Target, ependymin-like 1 from Percomorphaceae: MRLLAVLTCLLACCLAQKPKPCGEYLQRQEGCSQSLLYAHNEKVWTYGKYVYDALGKRMRLFELGIYENKTFNYDAILLYREGVMYEIHDHDKTCEKKPLKADFFVLGVPKNSSFVGQAVVGTSSAPGAGLLVNTWTGEMPELGGERKYMTTVTEYGCIPVNYLFHTADYGWMVINYFDNVVGITDPGVFIPPDFCKAAMMKPQSQPVDIFNHAMENKKTL

Starting minibinder, 65 residues: MRLSKFLGVSFDIEDDSISAEPVLRVGDGINYLRSIIKDDSAYSIIRDKDGNEILSARLSADDSQ

Predicted complex (target, then binder):
């Protein structure tokens, strides 16, 4: 009896050690990102800030892009419930309104992801000296074709660390996250400026999403 | 709640591949996460401060995961 109970307890502990996807807990956050888009031997670097609200299905992106030693800015409000996005040019007080038909991006770990492994970033030998992270892979449909992804998040808090994906249309994208904060400091960032009120919906042959805008923005350079 | 951590991130290009190594400040330790894109695959590699691989994961553009 005692030996069987101990074996049963040990088996339950081993089975319970596998982490679970945590995408549903990343409802609101903001932070910084650095990314590389690599497609057809072309490289676009971006640096910026994001604000993410999964409950409202909305995002704000403030990015600086670098392509072939030229820079571009990207300031956008993405309102998935309304199906629109605003590209903001604050220095000119102009605004472009575009259709937003892509699915809302899941910043955390999608529910159907496969667990790859767990690692400690830093050291586990002292309190507060290490960061326990989990790596997941999966596939999901999107407008540019099937996305194959790999994401690394913290065990506690599901804070994004790294997101890597491939699609046939966009090639490879690597995103590193840092300076993340759970919650949103100023939800007013989702309200388009007053000068966007006059913006007319632009006809688009293809919708713009949070990943393909870097390819579109390099075209204006 | 706030995760108050900032580290610089670098990207390196090696032999027709691209790598990224975030430098994370967690206590006094620094580990590397390198993303390497080569051919039709990408790799996520986490190493300790001595250079030993702790985790290596592969994502292929042509295969389902």
């Amino acid at each position: 009896m005692r030996l069987l109970a101990v074996l049963t307890c040990l088996l339950a502990c081993c089975l319970a050690q596998k982490p679970k996807p945590c995408g549903e807990y990343l409802q609101r956050q903001e932070g910084c990102s650095q990314s590389l888009l690599y497609a057809h031997n072309e490289k676009v670097w971006t640096y910026g800030k994001y604000v993410y609200d999964a409950l409202g299905k909305r995002m704000r992106l403030f990015e600086l892009g670098i392509y072939e030693n030229k820079t571009f800015n990207y300031d956008a409000i993405l309102l998935y419930r309304e199906g629109v996005m605003y590209e903001i040019h604050d220095h000119d007080k102009t605004c472009e309104k575009k259709p937003l038909k892509a699915d809302f991006f899941v910043l955390g770990v999608p529910k159907n992801s496969s667990f790859v492994g767990q690692a400690v970033v830093g050291t586990s030998s002292a309190p507060g000296a290490g960061l326990l992270v989990n790596t997941w892979t999966g596939e999901m449909p999107e407008l540019g074709g099937e996305r194959k992804y790999m994401t690394t998040v913290t065990e506690y808090g599901c804070i994004p660390v790294n997101y890597l994906f491939h699609t046939a249309d966009y090639g490879w994208m690597v995103i590193n996250y840092f300076d993340n904060v759970v919650g949103i400091t100023d939800p007013g960032v989702f309200i388009p400026p007053d000068f966007c009120k006059a913006a007319m919906m632009k006809p688009q042959s293809q919708p713009v999403d949070i990943f393909n805008h870097a390819m579109e923005n390099k075209k204006t350079l | 709640m706030r995760l108050s951590k900032f580290l610089g991130v670098s990207f390196d290009i090696e032999d027709d591949s691209i790598s990224a190594e975030p430098v994370l400040r967690v206590g006094d330790g620094i580990n590397y996460l390198r993303s390497i894109i080569k051919d039709d695959s990408a790799y996520s590699i986490i190493r300790d401060k001595d250079g030993n691989e702790i985790l290596s994961a592969r994502l292929s553009a042509d295969d389902s995961q």

The site lay mostly on the target's β-strands. Binder F6, V9, F11 and I18 covered a patch containing target Q34, L36, W45 and F178, while binder I37, A42 and L59 gathered around target W172. All structures and effects described here came from computational prediction, with nothing measured. Each mutant was made from the best binder so far, termed the baseline, and compared with it.

The first mutant carried G29D, in the binder's third strand, where glycine had grazed target G122. Predicted affinity decreased sharply. No reliable pose emerged, so any cost of adding bulk and charge there could not be traced to a contact.

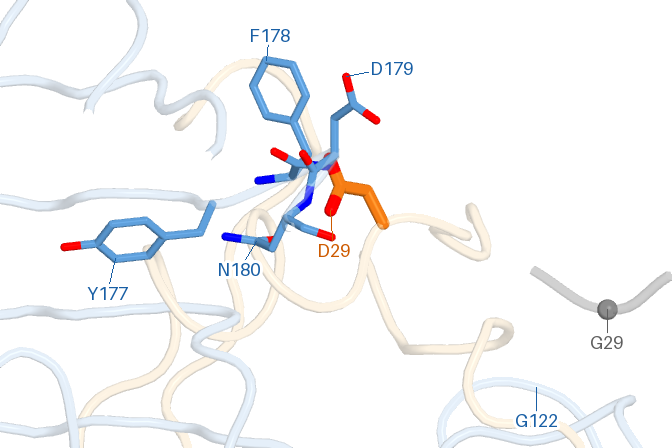
G29D laid onto the baseline pose near target G122 and Y177 to N180, with the old residue gray, the new orange and the target's blue. Dashes in these pictures mark polar contacts in a single prediction; the description keeps to bonds found in a majority of the models.

F11I, L33F and A42L were combined. Binder F11 had rested on target Q34 and W45, L33 on target T152 and N162, and A42 on target L164 and W172. The mutant came out behind in the prediction. Its placement was uncertain; lost aromatic contact or crowding by the two larger residues may have contributed.

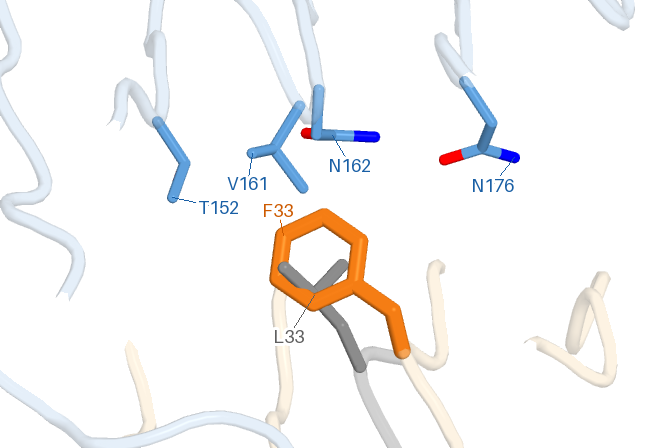
L33F with target T152, V161, N162 and N176.

D12S removed a first-strand charge that had no lasting contact with the target. Predicted affinity was essentially unchanged, and the baseline stood. Although some contacts shifted elsewhere, serine also stayed clear of the target, suggesting that this side chain mattered little.

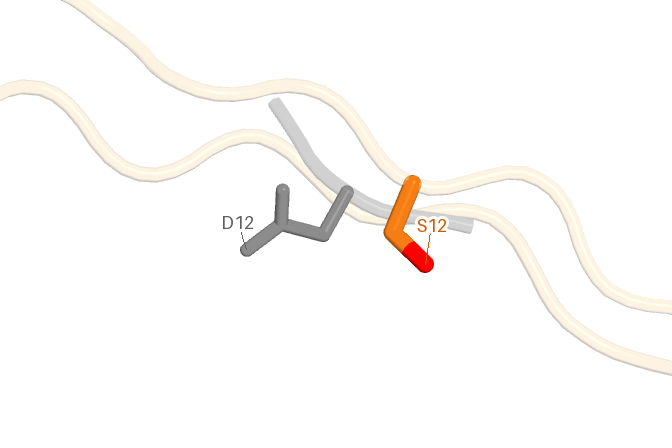
D12S, with no target residue close enough to show.

D63W replaced an aspartate near the binder's C-terminus that had brushed target E139 and K148. The result was a predicted loss. The pose was unresolved, but a large aromatic ring may have suited those charged neighbours poorly.

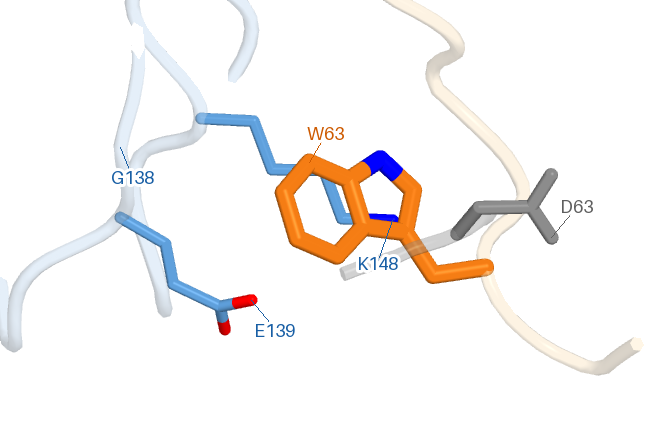
D63W beside target G138, E139 and K148.

In the fourth strand, S44L altered a serine lying against target M150. Predicted affinity increased, and this mutant became the baseline. Leucine kept that contact and also reached target T135. Its larger nonpolar side chain probably covered the methionine better, outweighing a lost hydrogen bond from binder N31 to target V120 and lost packing of binder L33 against target T152.

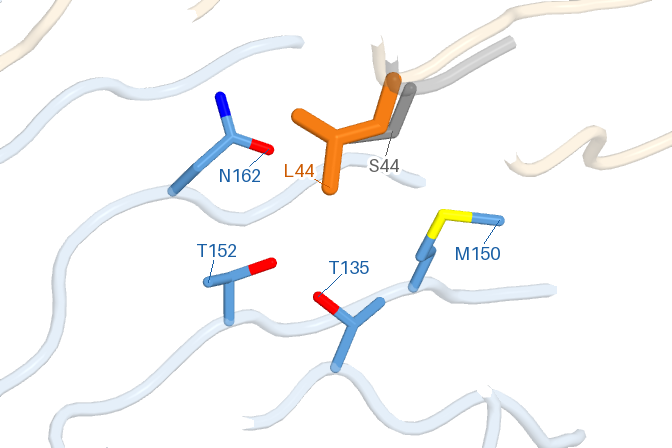
S44L among target T135, M150, T152 and N162.

S4T, F11S and G29D came next. Binder S4 had skimmed target D179 and N180, G29 had no stable partner in this baseline, and F11 had nestled among target Q34, S35, L36, W45, V174 and N176. A large predicted loss followed, without a dependable pose. Stripping away the well-packed phenyl ring was a plausible cause, although G29D had already been costly alone.

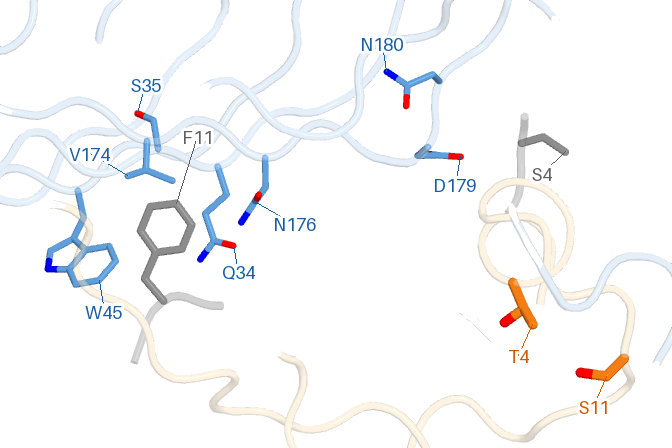
F11S and S4T laid onto the baseline pose, with target Q34, W45, N176, D179 and N180.

G29D was also paired with I54L, in the fifth strand. The glycine lacked a steady contact, whereas the isoleucine had leaned on target A119. This mutant fell far behind in the prediction and could not be placed reliably. The result resembled that of G29D alone, leaving the part played by I54L unclear.

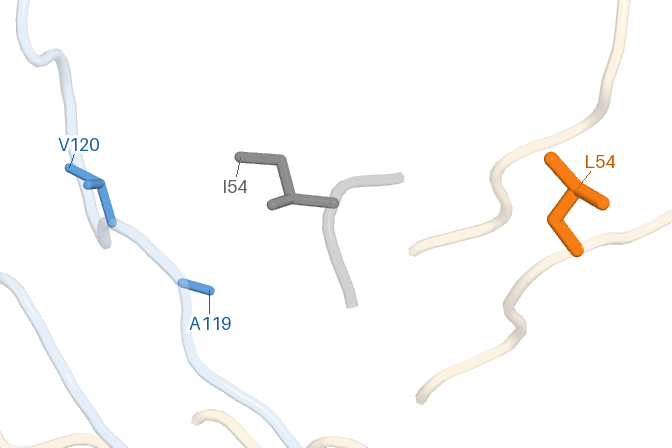
I54L laid onto the baseline pose beside target A119 and V120.

I18V and S35D changed the second and third strands. Binder I18 had contacted target L36, Y38, K43 and W45, while binder S35 had hydrogen-bonded to target N162 and touched target V174. Predicted affinity decreased steeply. With no trustworthy pose, thinner packing by valine and partial burial of a carboxylate were both possible explanations.

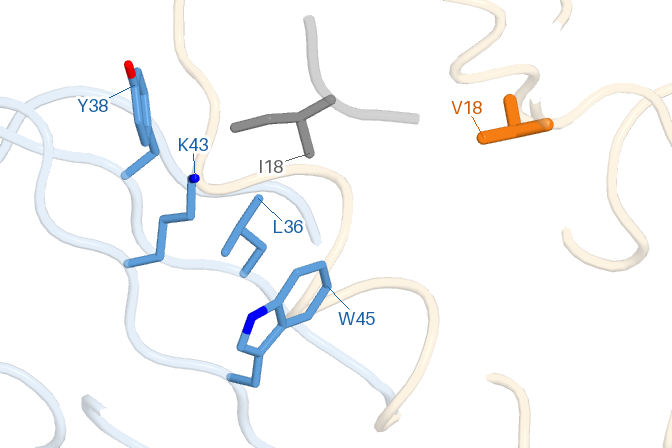
I18V laid onto the baseline pose amid target L36, Y38, K43 and W45.

Another mutant joined S10E, I18M and A57S. Binder S10 had no regular partner, I18 had occupied the patch around target Y38 and W45, and A57 had met target M150. The combination gave a predicted loss. In a shifted pose, binder S57 still met target M150, but neither E10 nor M18 held a contact, and binder F11 left target W45. Flexible methionine may have anchored this patch less well than branched isoleucine, though its effect was not isolated.

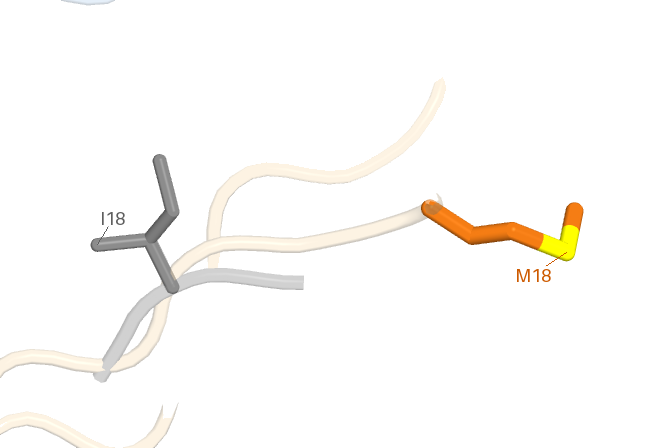
I18M, with the old binder laid onto the new pose and no target residue near enough to show.

P22V, G29D and A57S were introduced together. Neither binder P22, in the second strand, nor G29 had engaged the target steadily, and A57 had lain against target M150. The mutant came out far ahead in the prediction, and all three substitutions entered the baseline. The pose moved: binder V22 packed against target Q34 and F178, S57 stayed on target M150, and D29 met target G122 and S124 while hydrogen-bonding to the backbone of target T123. Binder F6, V9 and F11 gained target Y47, W45 and I66, respectively, although binder S35 lost its bond to target N162.

Valine favors strands and restores the backbone NH that proline lacks, so it may have allowed a seating that accommodated the previously costly aspartate. None of the three was tested alone on this baseline, however, so the gain belonged to the combination.

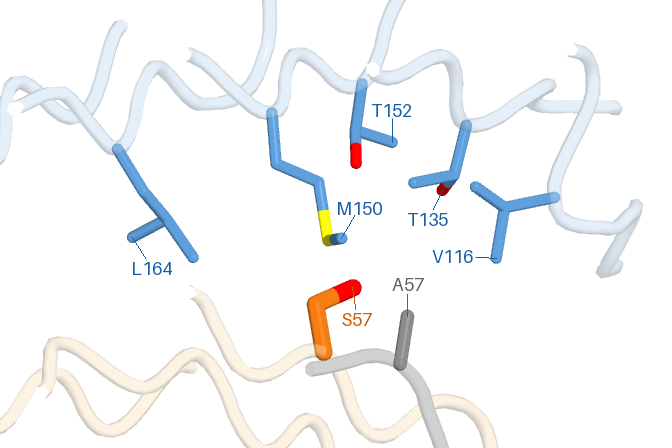
A57S with target V116, T135, M150, T152 and L164.

L3Y, S19V and D40R followed. Binder L3 had packed against target L131 and I159, S19 had grazed target L36, and D40 had hydrogen-bonded to target W172. The predicted loss was large, and no pose was convincing. Tyrosine may have fitted the aliphatic patch poorly, or arginine may have removed a useful hydrogen-bond acceptor.

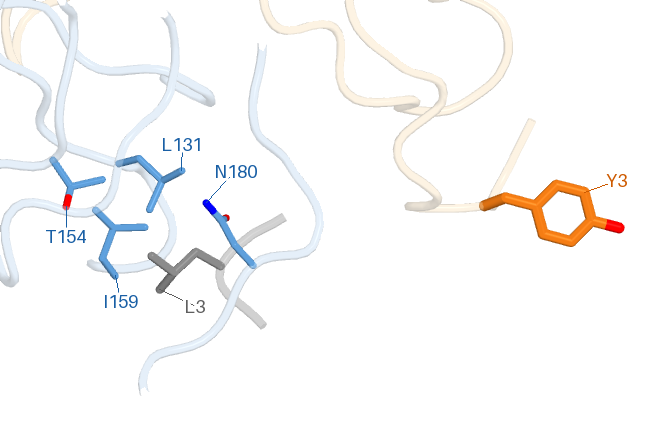
L3Y laid onto the baseline pose near target L131, T154, I159 and N180.

S4T and V9L modified the N-terminal loop and first strand, where serine had bonded to the backbone of target D179 and valine had touched target W45. The pair produced a predicted gain and was carried forward. Threonine kept the backbone bond and added another hydrogen bond to target D179, while leucine spanned target Q34, W45 and Y47. Binder K5 also gained a backbone bond to target D179. A better-secured loop, fuller coverage of the aromatic patch, or both could have been responsible.

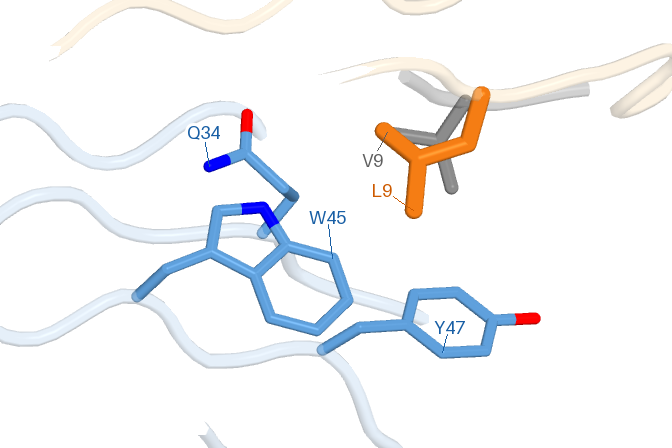
V9L against target Q34, W45 and Y47.

L3H, A20R and V22H placed polar side chains at nonpolar positions. Binder L3 had sat on target L131 and I159, A20 had lightly touched target Q34, L36 and W45, and V22 had rested on target Q34 and F178. Predicted affinity decreased greatly. The complex was not confidently modelled, but these largely hydrophobic surfaces probably tolerated the added bulk and polarity poorly.

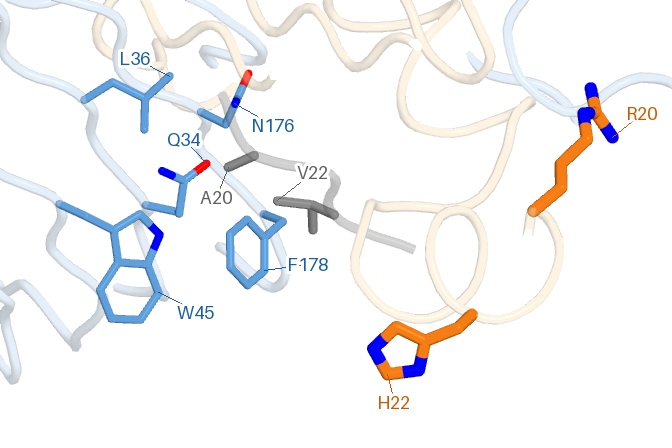
V22H and A20R laid onto the baseline pose, with target Q34, L36, W45, N176 and F178.

D15M, S19Y and S60D formed the next mutant. Backbone hydrogen bonds had linked binder D15 to target Y38 and K43, and binder S60 to target K148; binder S19 had only brushed target L36. It came out far behind in the prediction. Methionine held no stable contact, tyrosine merely skimmed target W45, and aspartate scarcely reached target K148 and W172. Binder T4 and K5 also lost bonds to target D179. Despite a few new contacts elsewhere, the substitutions seemed to have disturbed backbone alignment.

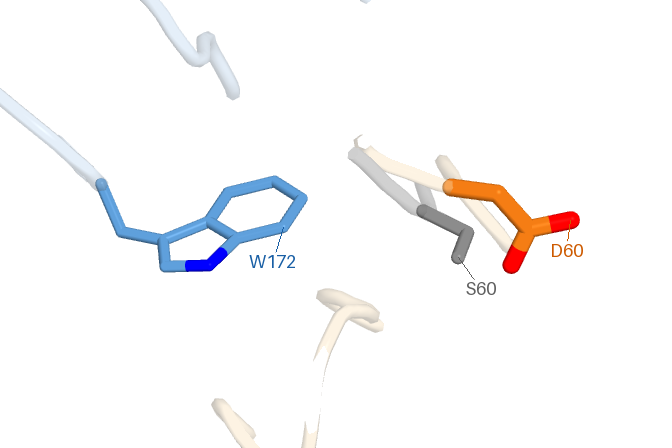
S60D near target W172.

D40Y and I54V replaced the loop aspartate bonded to target W172 and the isoleucine now lying on target V121. They brought a large predicted loss, with no reliable placement. Both mutants that replaced D40 thus fared badly, hinting that its hydrogen bond mattered, though each carried other substitutions.

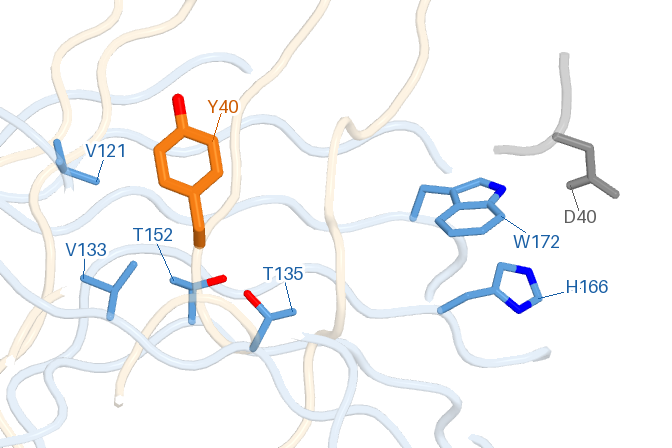
D40Y laid onto the baseline pose, with target residues including H166 and W172.

I54L was tested alone, exchanging the isoleucine on target V121 for its isomer. The prediction was about level, and the substitution was not kept. Leucine touched target V121 and S124, while binder V26 and N31 lost contact with target V121. Either aliphatic shape appeared acceptable here.

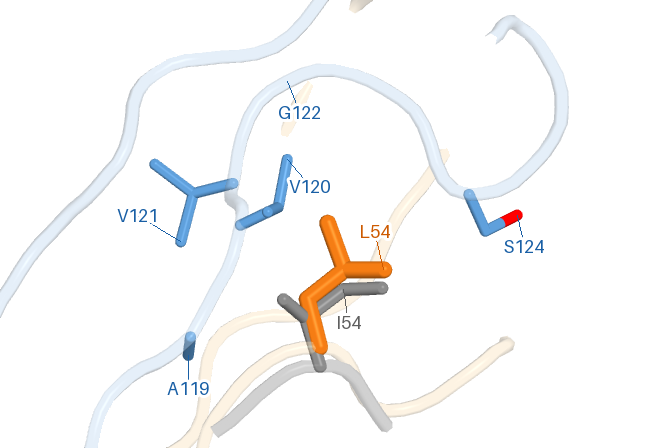
I54L alongside target A119 to G122 and S124.

The best design carried S4T, V9L, P22V, G29D, S44L and A57S, with a confidently modelled interface and a large predicted gain over the start: MRLTKFLGLSFDIEDDSISAEVVLRVGDDINYLRSIIKDDSAYLIIRDKDGNEILSSRLSADDSQ

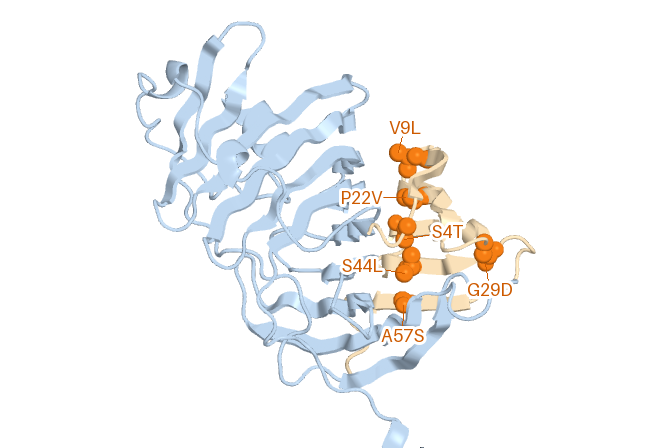
The final complex, with the target pale blue, the binder pale orange and the substituted side chains as orange spheres.

Overall, the predictions favored broad nonpolar coverage of the target's strands. Aromatic binder F6 and F11 and aliphatic L9, I18 and V22 covered the region around target Q34, Y38, W45, Y47 and F178. Binder I37, A42 and L59 surrounded target W172, and binder L3 lay on target L131 and I159. Leucine was preferred to serine at binder position 44, the only gain isolated to one substitution, although its partner in the final pose was target N162. Short polar residues supplied hydrogen bonds from the loops, binder T4 to target D179 and binder D40 to target W172, alongside backbone bonds at binder D15 and S60.

The predictions disfavored tryptophan at binder position 63 and combinations that shrank F11, replaced I18 or D40, put bulky polar groups at positions 3, 20 and 22, or disrupted those backbone bonds. Aspartate at position 29 was favored only together with V22 and S57, so its value appeared to depend on how the rest of the binder sat.